The target is a TlpA disulfide reductase family protein from Paenibacillus, possibly a single domain of it. The binding site combines loop residues, among them a tryptophan beside a cysteine, with neighbouring helical surfaces rich in polar and charged side chains. The binder is a nanobody of 125 residues, numbered sequentially along its chain rather than by an antibody convention.

Target sequence: MQEGDKQYGVDGAREKPVILNFWASWCDPCQQEAPELNKLAMKYSKVLDVYGINVTSQDYKPNAERFVKKYMLTFPVLYDLKGQIFDKYNGAVFPTNVLIDKNGIISEIILGVLSAEELEKKIIALTGS

Starting nanobody: QVQLQESGGGTVQPGGSLKLSCSAAPELTISRYFMGWFRQAPGQEREFVAGISWSGEYPYYADSVKGRFTISRDNAMNAVYLQMNSVKAEDTAVYYCAALALSINPFRPANYDYWGQGTQVTVSS

All structures and binding outcomes described here came from computation, and none was measured.

In the starting model, the nanobody's CDR2 lay against target residues including Asp28, Asn63 and Arg66, while CDR3 reached Gln58, Val93 and Phe94. All three CDRs touched the target's Trp26. Each trial made one mutation in the template, meaning the best design up to that point.

The first trial changed Pro106 to Leu in CDR3, where the proline had packed against the target's Trp26. The result was a large predicted loss of binding. No reliable complex could be modelled, so there were no new contacts to inspect. Proline restricts the backbone as well as offering a compact nonpolar surface, and leucine may have failed to hold the loop in shape.

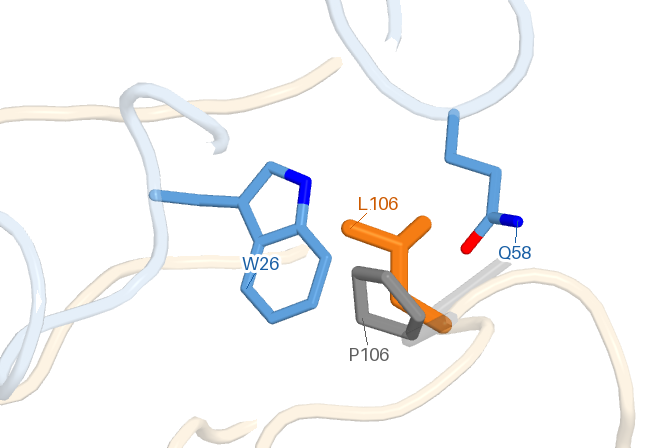
Pro106 to Leu near the target's Trp26 and Gln58, with the old side chain in gray, the new one in orange and target residues in blue. The close-ups each come from a single predicted structure, whose polar contacts are dashed; the text counts only contacts that most of the models share.

Trial 2 changed Tyr58 to Phe in CDR2. The tyrosine had rested against Ser25, Gln31, Asn63 and Arg66 of the target. Predicted binding was improved, and this design became the template. Phenylalanine kept all of that packing except with Ser25. The hydroxyl had made no hydrogen bond to the target, so the ring was probably the useful part, although the contacts alone did not explain the gain.

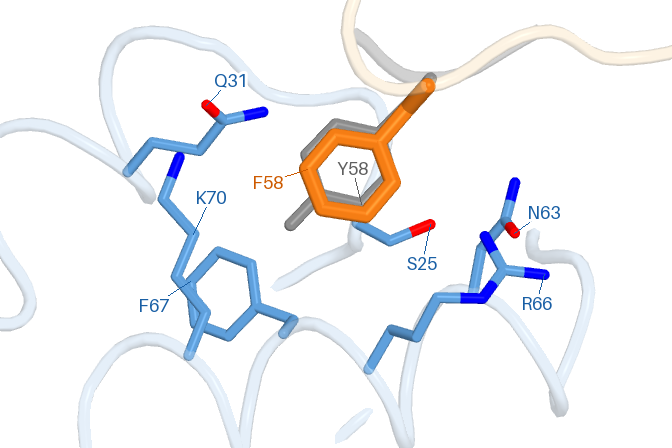
Tyr58 to Phe, with target residues including Ser25, Gln31, Asn63 and Arg66.

In trial 3, the nanobody's Tyr60 was changed to Arg. This CDR2 tyrosine had hydrogen-bonded to the target's Ser25 and the backbone of Trp26, and packed against Trp26, Asn63 and the target's own Tyr60. The mutation was predicted to be roughly neutral and was not kept. Arginine retained only the contact with the target's Tyr60, and CDR3 lost some contacts with Trp26, Pro29 and Phe94. However, the nanobody's Ser55 gained hydrogen bonds to Asp28 and Gln31, which may have offset those losses.

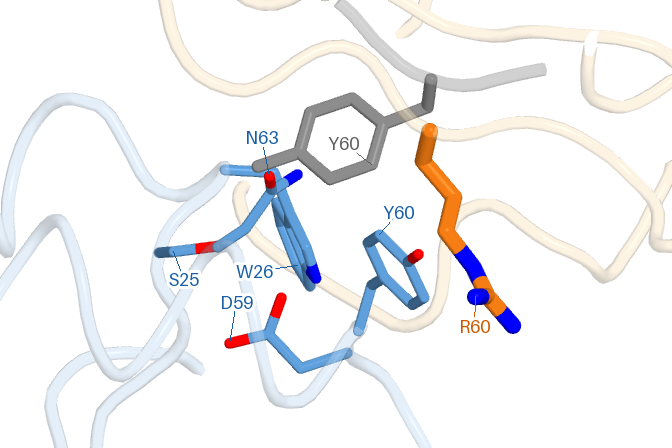
Tyr60 to Arg, with the target's Ser25, Trp26, Tyr60 and Asn63.

Trial 4 took Ser55 to Pro, at a CDR2 position that only grazed the target's Asp28. This variant was predicted to bind far more weakly. The proline brushed Gln31, and despite a few new contacts elsewhere, the neighbouring Trp54 lost its backbone hydrogen bond to Asp28 and its packing on Pro29. Proline lacks a backbone NH and allows few conformations, so it probably distorted this turn.

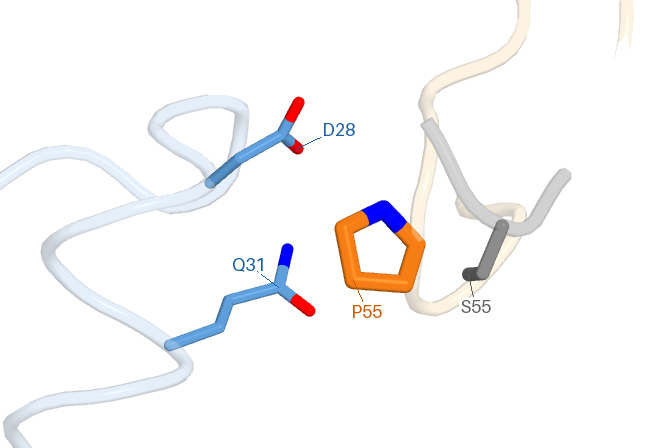
Ser55 to Pro beside the target's Asp28 and Gln31.

Trial 5 tested Pro106 to Leu in the template carrying Phe58, again replacing the ring that lay on the target's Trp26. Predicted binding was sharply reduced. As before, no dependable binding arrangement emerged, suggesting that the change in CDR2 had not eased the need for proline in CDR3.

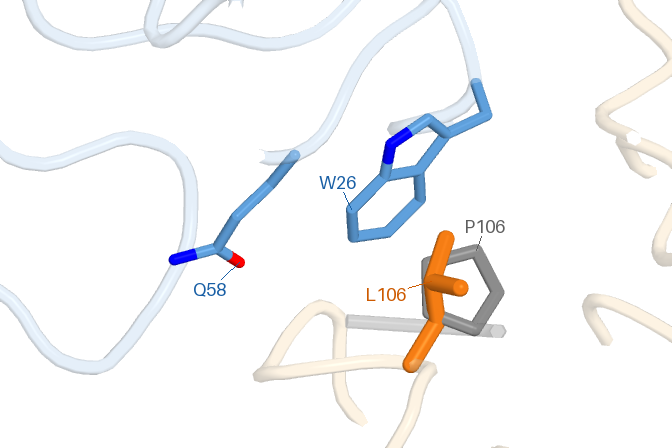
Pro106 to Leu, with the target's Trp26 and Gln58.

Trial 6 changed Pro106 to Phe, placing an aromatic side chain at the same contact with Trp26. It was predicted to be strongly deleterious, and the complex could not be modelled with confidence. Aromatic rings often pack well on tryptophan, but the two substitutions together suggested that this position depended on proline's small size or rigidity more than on hydrophobicity.

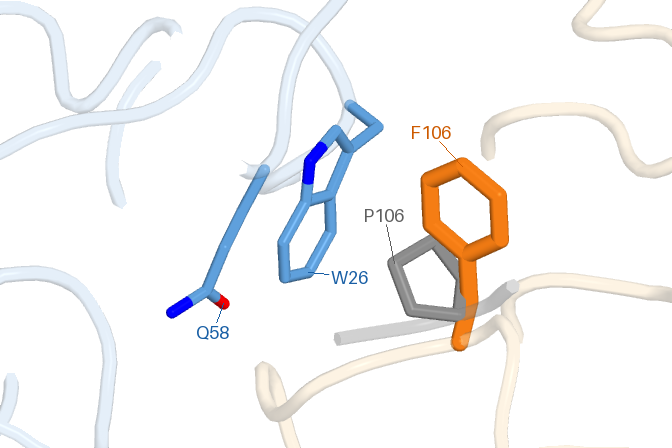
Pro106 to Phe, with the target's Trp26 and Gln58.

Next door in CDR3, trial 7 changed Asn105 to Leu. The asparagine had packed against the target's Gln58. A large predicted loss followed, with no trustworthy model of the complex. Leucine is close to asparagine in size, so the polar amide may have mattered, perhaps in supporting the loop.

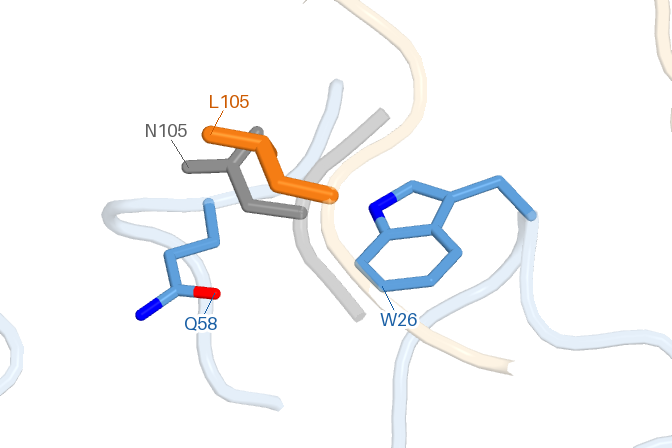
Asn105 to Leu near the target's Trp26 and Gln58.

Trial 8 changed Trp54 to Ala in CDR2. The tryptophan had packed on the target's Asp28 and Pro29, and hydrogen-bonded to Asp28 through both backbone and side chain. The variant was predicted to bind more tightly and became the template, now carrying Ala54 and Phe58. Alanine kept the backbone bond and the packing on Asp28, while Phe58 gained contact with the target's Phe67. Removing the bulky indole may have let CDR2 settle more closely against that helix.

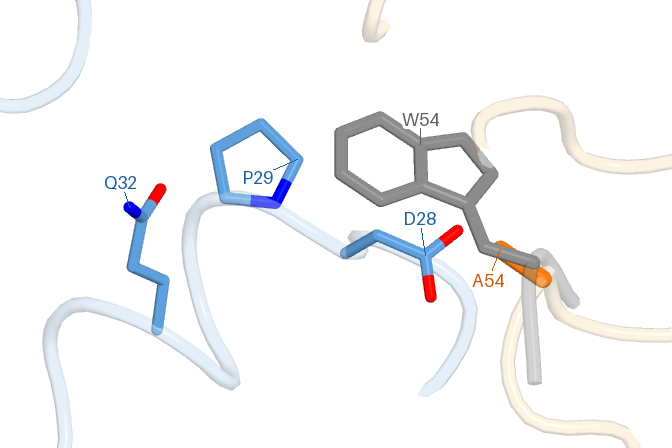
Trp54 to Ala, with the target's Asp28, Pro29 and Gln32.

In trial 9 the mutation was Pro59 to Thr, at a CDR2 residue whose backbone hydrogen-bonded to the target's Asn63. This brought a predicted gain, and Thr59 joined Ala54 and Phe58 in the template. Threonine made the same backbone bond, so the contacts offered no explanation. A less constrained backbone is one possibility.

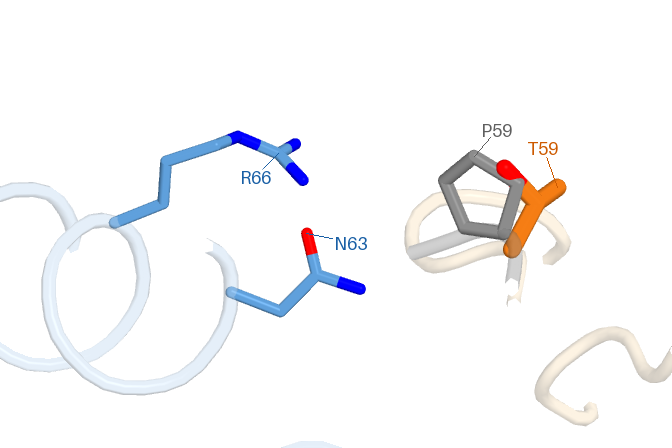
Pro59 to Thr beside the target's Asn63 and Arg66.

Trial 10 changed Phe58 to Val, replacing a ring that now packed against Gln31, Asn63, Arg66 and Phe67 of the target. Predicted binding was greatly reduced, and the model gave no convincing placement of the nanobody. Valine was probably too short to span those residues.

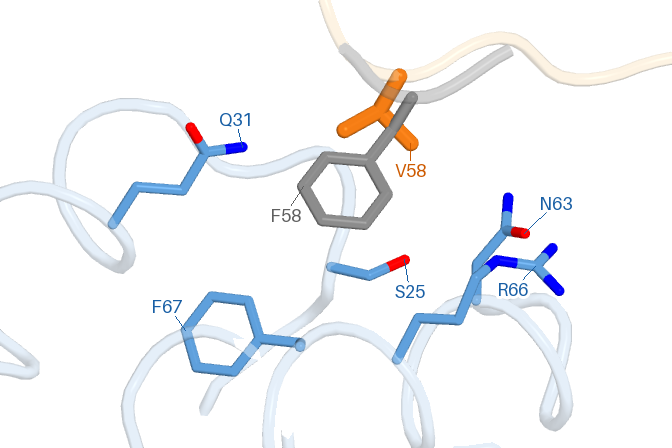
Phe58 to Val, with target residues including Gln31, Asn63, Arg66 and Phe67.

Trial 11 tried Phe58 to Leu among the same target residues. The mutation was predicted to be highly deleterious. Leucine packed only on Ser25 and Asn63, while the nanobody's Ala54 lost its hold on Asp28 and Glu57 lost its backbone bond to Arg66. The flat ring appeared to position the surrounding loop in a way that a branched side chain could not.

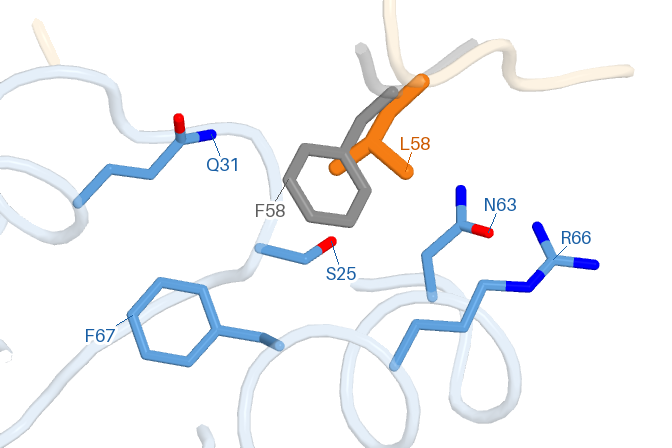
Phe58 to Leu, with target residues including Ser25, Asn63 and Arg66.

Trial 12 changed Phe58 to Tyr, restoring the original hydroxyl to the ring lying between Gln31 and the helix bearing Asn63. Predicted binding was essentially unchanged, and the template kept phenylalanine. Tyrosine made the same packing contacts, though Ala54 lost its backbone bond to Asp28. Either ring seemed to fit, and the earlier advantage of phenylalanine may have depended on the residues around it.

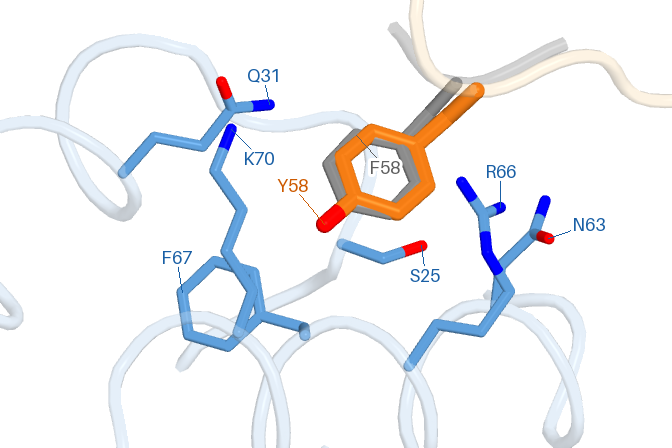
Phe58 to Tyr, with target residues including Gln31, Asn63, Arg66 and Phe67.

Trial 13 changed Ser53 to Lys in CDR2, where the serine made only glancing contact with the target's Trp26, Asp28 and Gln31. The design was predicted to bind much more weakly. Lysine did form a salt bridge with Asp28, hydrogen-bond to Gln31 and pack on Trp26. Yet Phe34 of CDR1 lost contact with Trp26, and Ala54 came away from Asp28. The long side chain probably crowded the interface, displacing contacts worth more than those it added.

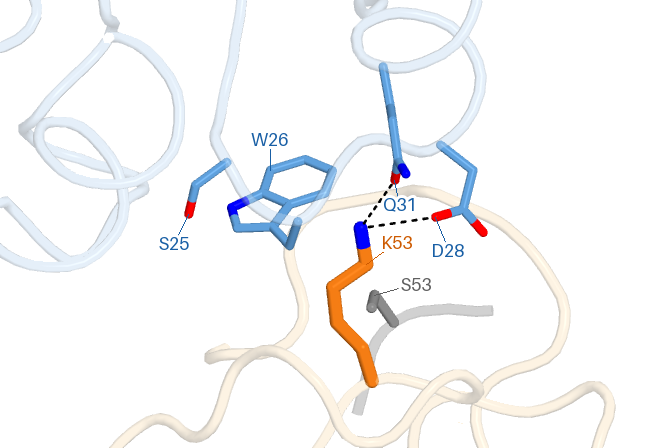
Ser53 to Lys, with the target's Ser25, Trp26, Asp28 and Gln31.

Trial 14 changed Asn105 to Ser, shortening the CDR3 side chain that met the target's Gln58. Predicted binding was reduced, though less severely than with leucine. Serine only skimmed Trp26 and Gln58, and the nanobody's Phe107 also lost its packing on Gln58. A small polar residue seemed to be only a partial substitute for asparagine.

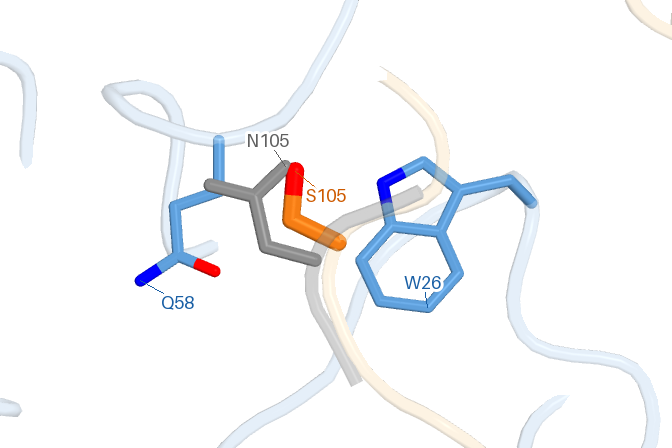
Asn105 to Ser, with the target's Trp26 and Gln58.

Trial 15 changed Asn105 to Tyr at that same contact with Gln58. The predicted loss was large. Tyrosine still packed on Gln58, but Phe107 again lost contact with it. Taken together, the substitutions suggested that asparagine's combination of size and polarity helped to arrange this part of CDR3.

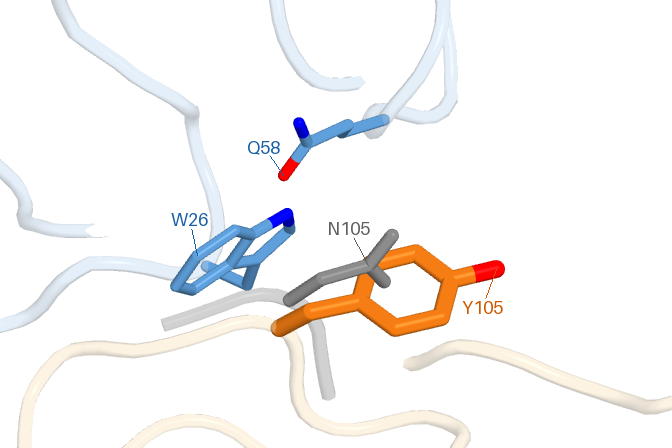
Asn105 to Tyr, with the target's Trp26 and Gln58.

Trial 16 changed Phe58 to Ile, replacing the ring that contacted Gln31, Asn63, Arg66 and Phe67. Predicted binding fell steeply. Isoleucine made only faint contact with Ser25, Gln31 and Asn63, and the nanobody's Glu57 stopped packing on Lys70. New contacts from its Tyr61 and Phe107 to the target's Tyr60 did not appear to compensate. As with valine and leucine, the likely problem was the missing aromatic ring.

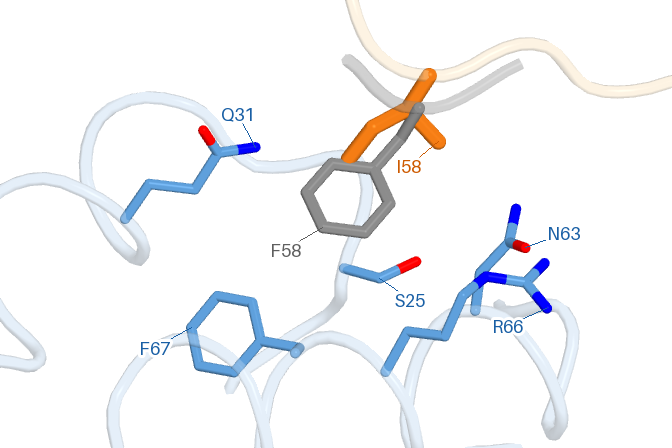
Phe58 to Ile, with target residues including Ser25, Gln31 and Asn63.

The best design overall was the template from trial 9, combining Trp54 to Ala, Tyr58 to Phe and Pro59 to Thr, all in CDR2. It was predicted to bind far more tightly than the starting nanobody, and its interface was modelled with confidence.

Final nanobody: QVQLQESGGGTVQPGGSLKLSCSAAPELTISRYFMGWFRQAPGQEREFVAGISASGEFTYYADSVKGRFTISRDNAMNAVYLQMNSVKAEDTAVYYCAALALSINPFRPANYDYWGQGTQVTVSS

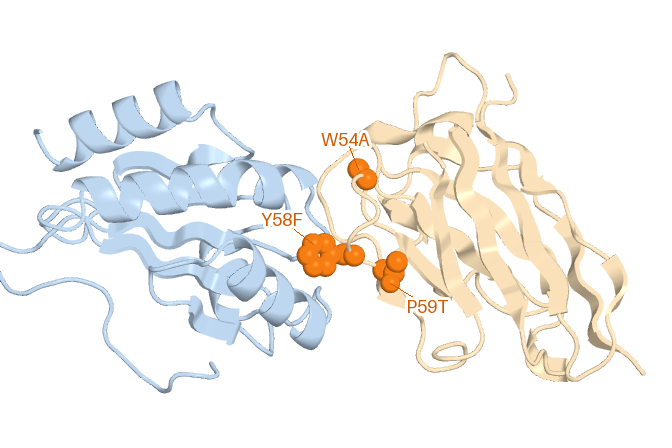
The whole final complex, with the target in pale blue, the nanobody in pale orange and the side chains that differ from the start as orange spheres.

For this target, the predictions favored an aromatic ring, phenylalanine or tyrosine, at nanobody position 58, lying against Gln31, Asn63, Arg66 and Phe67. Around it they favored small residues: serine at 53 and 55, alanine over tryptophan at 54, and threonine over proline at 59. The backbone at 54, 57 and 59 hydrogen-bonded to the target's Asp28, Arg66 and Asn63, respectively, and Glu57 added a salt bridge to Lys70. Position 60 accepted arginine as well as tyrosine.

The target's Trp26 was enclosed by the nanobody's Phe34, Tyr60, Pro106 and Phe107, while Ser103 and Ile104 met the target's Phe94 and Val93. Of these, only positions 60 and 106 were varied. In CDR3, the predictions favored keeping the polar Asn105 against Gln58 and the compact, rigid Pro106 against Trp26. They argued against aliphatic side chains at 58, lysine at 53, proline at 55, and large hydrophobic replacements at 105 or 106.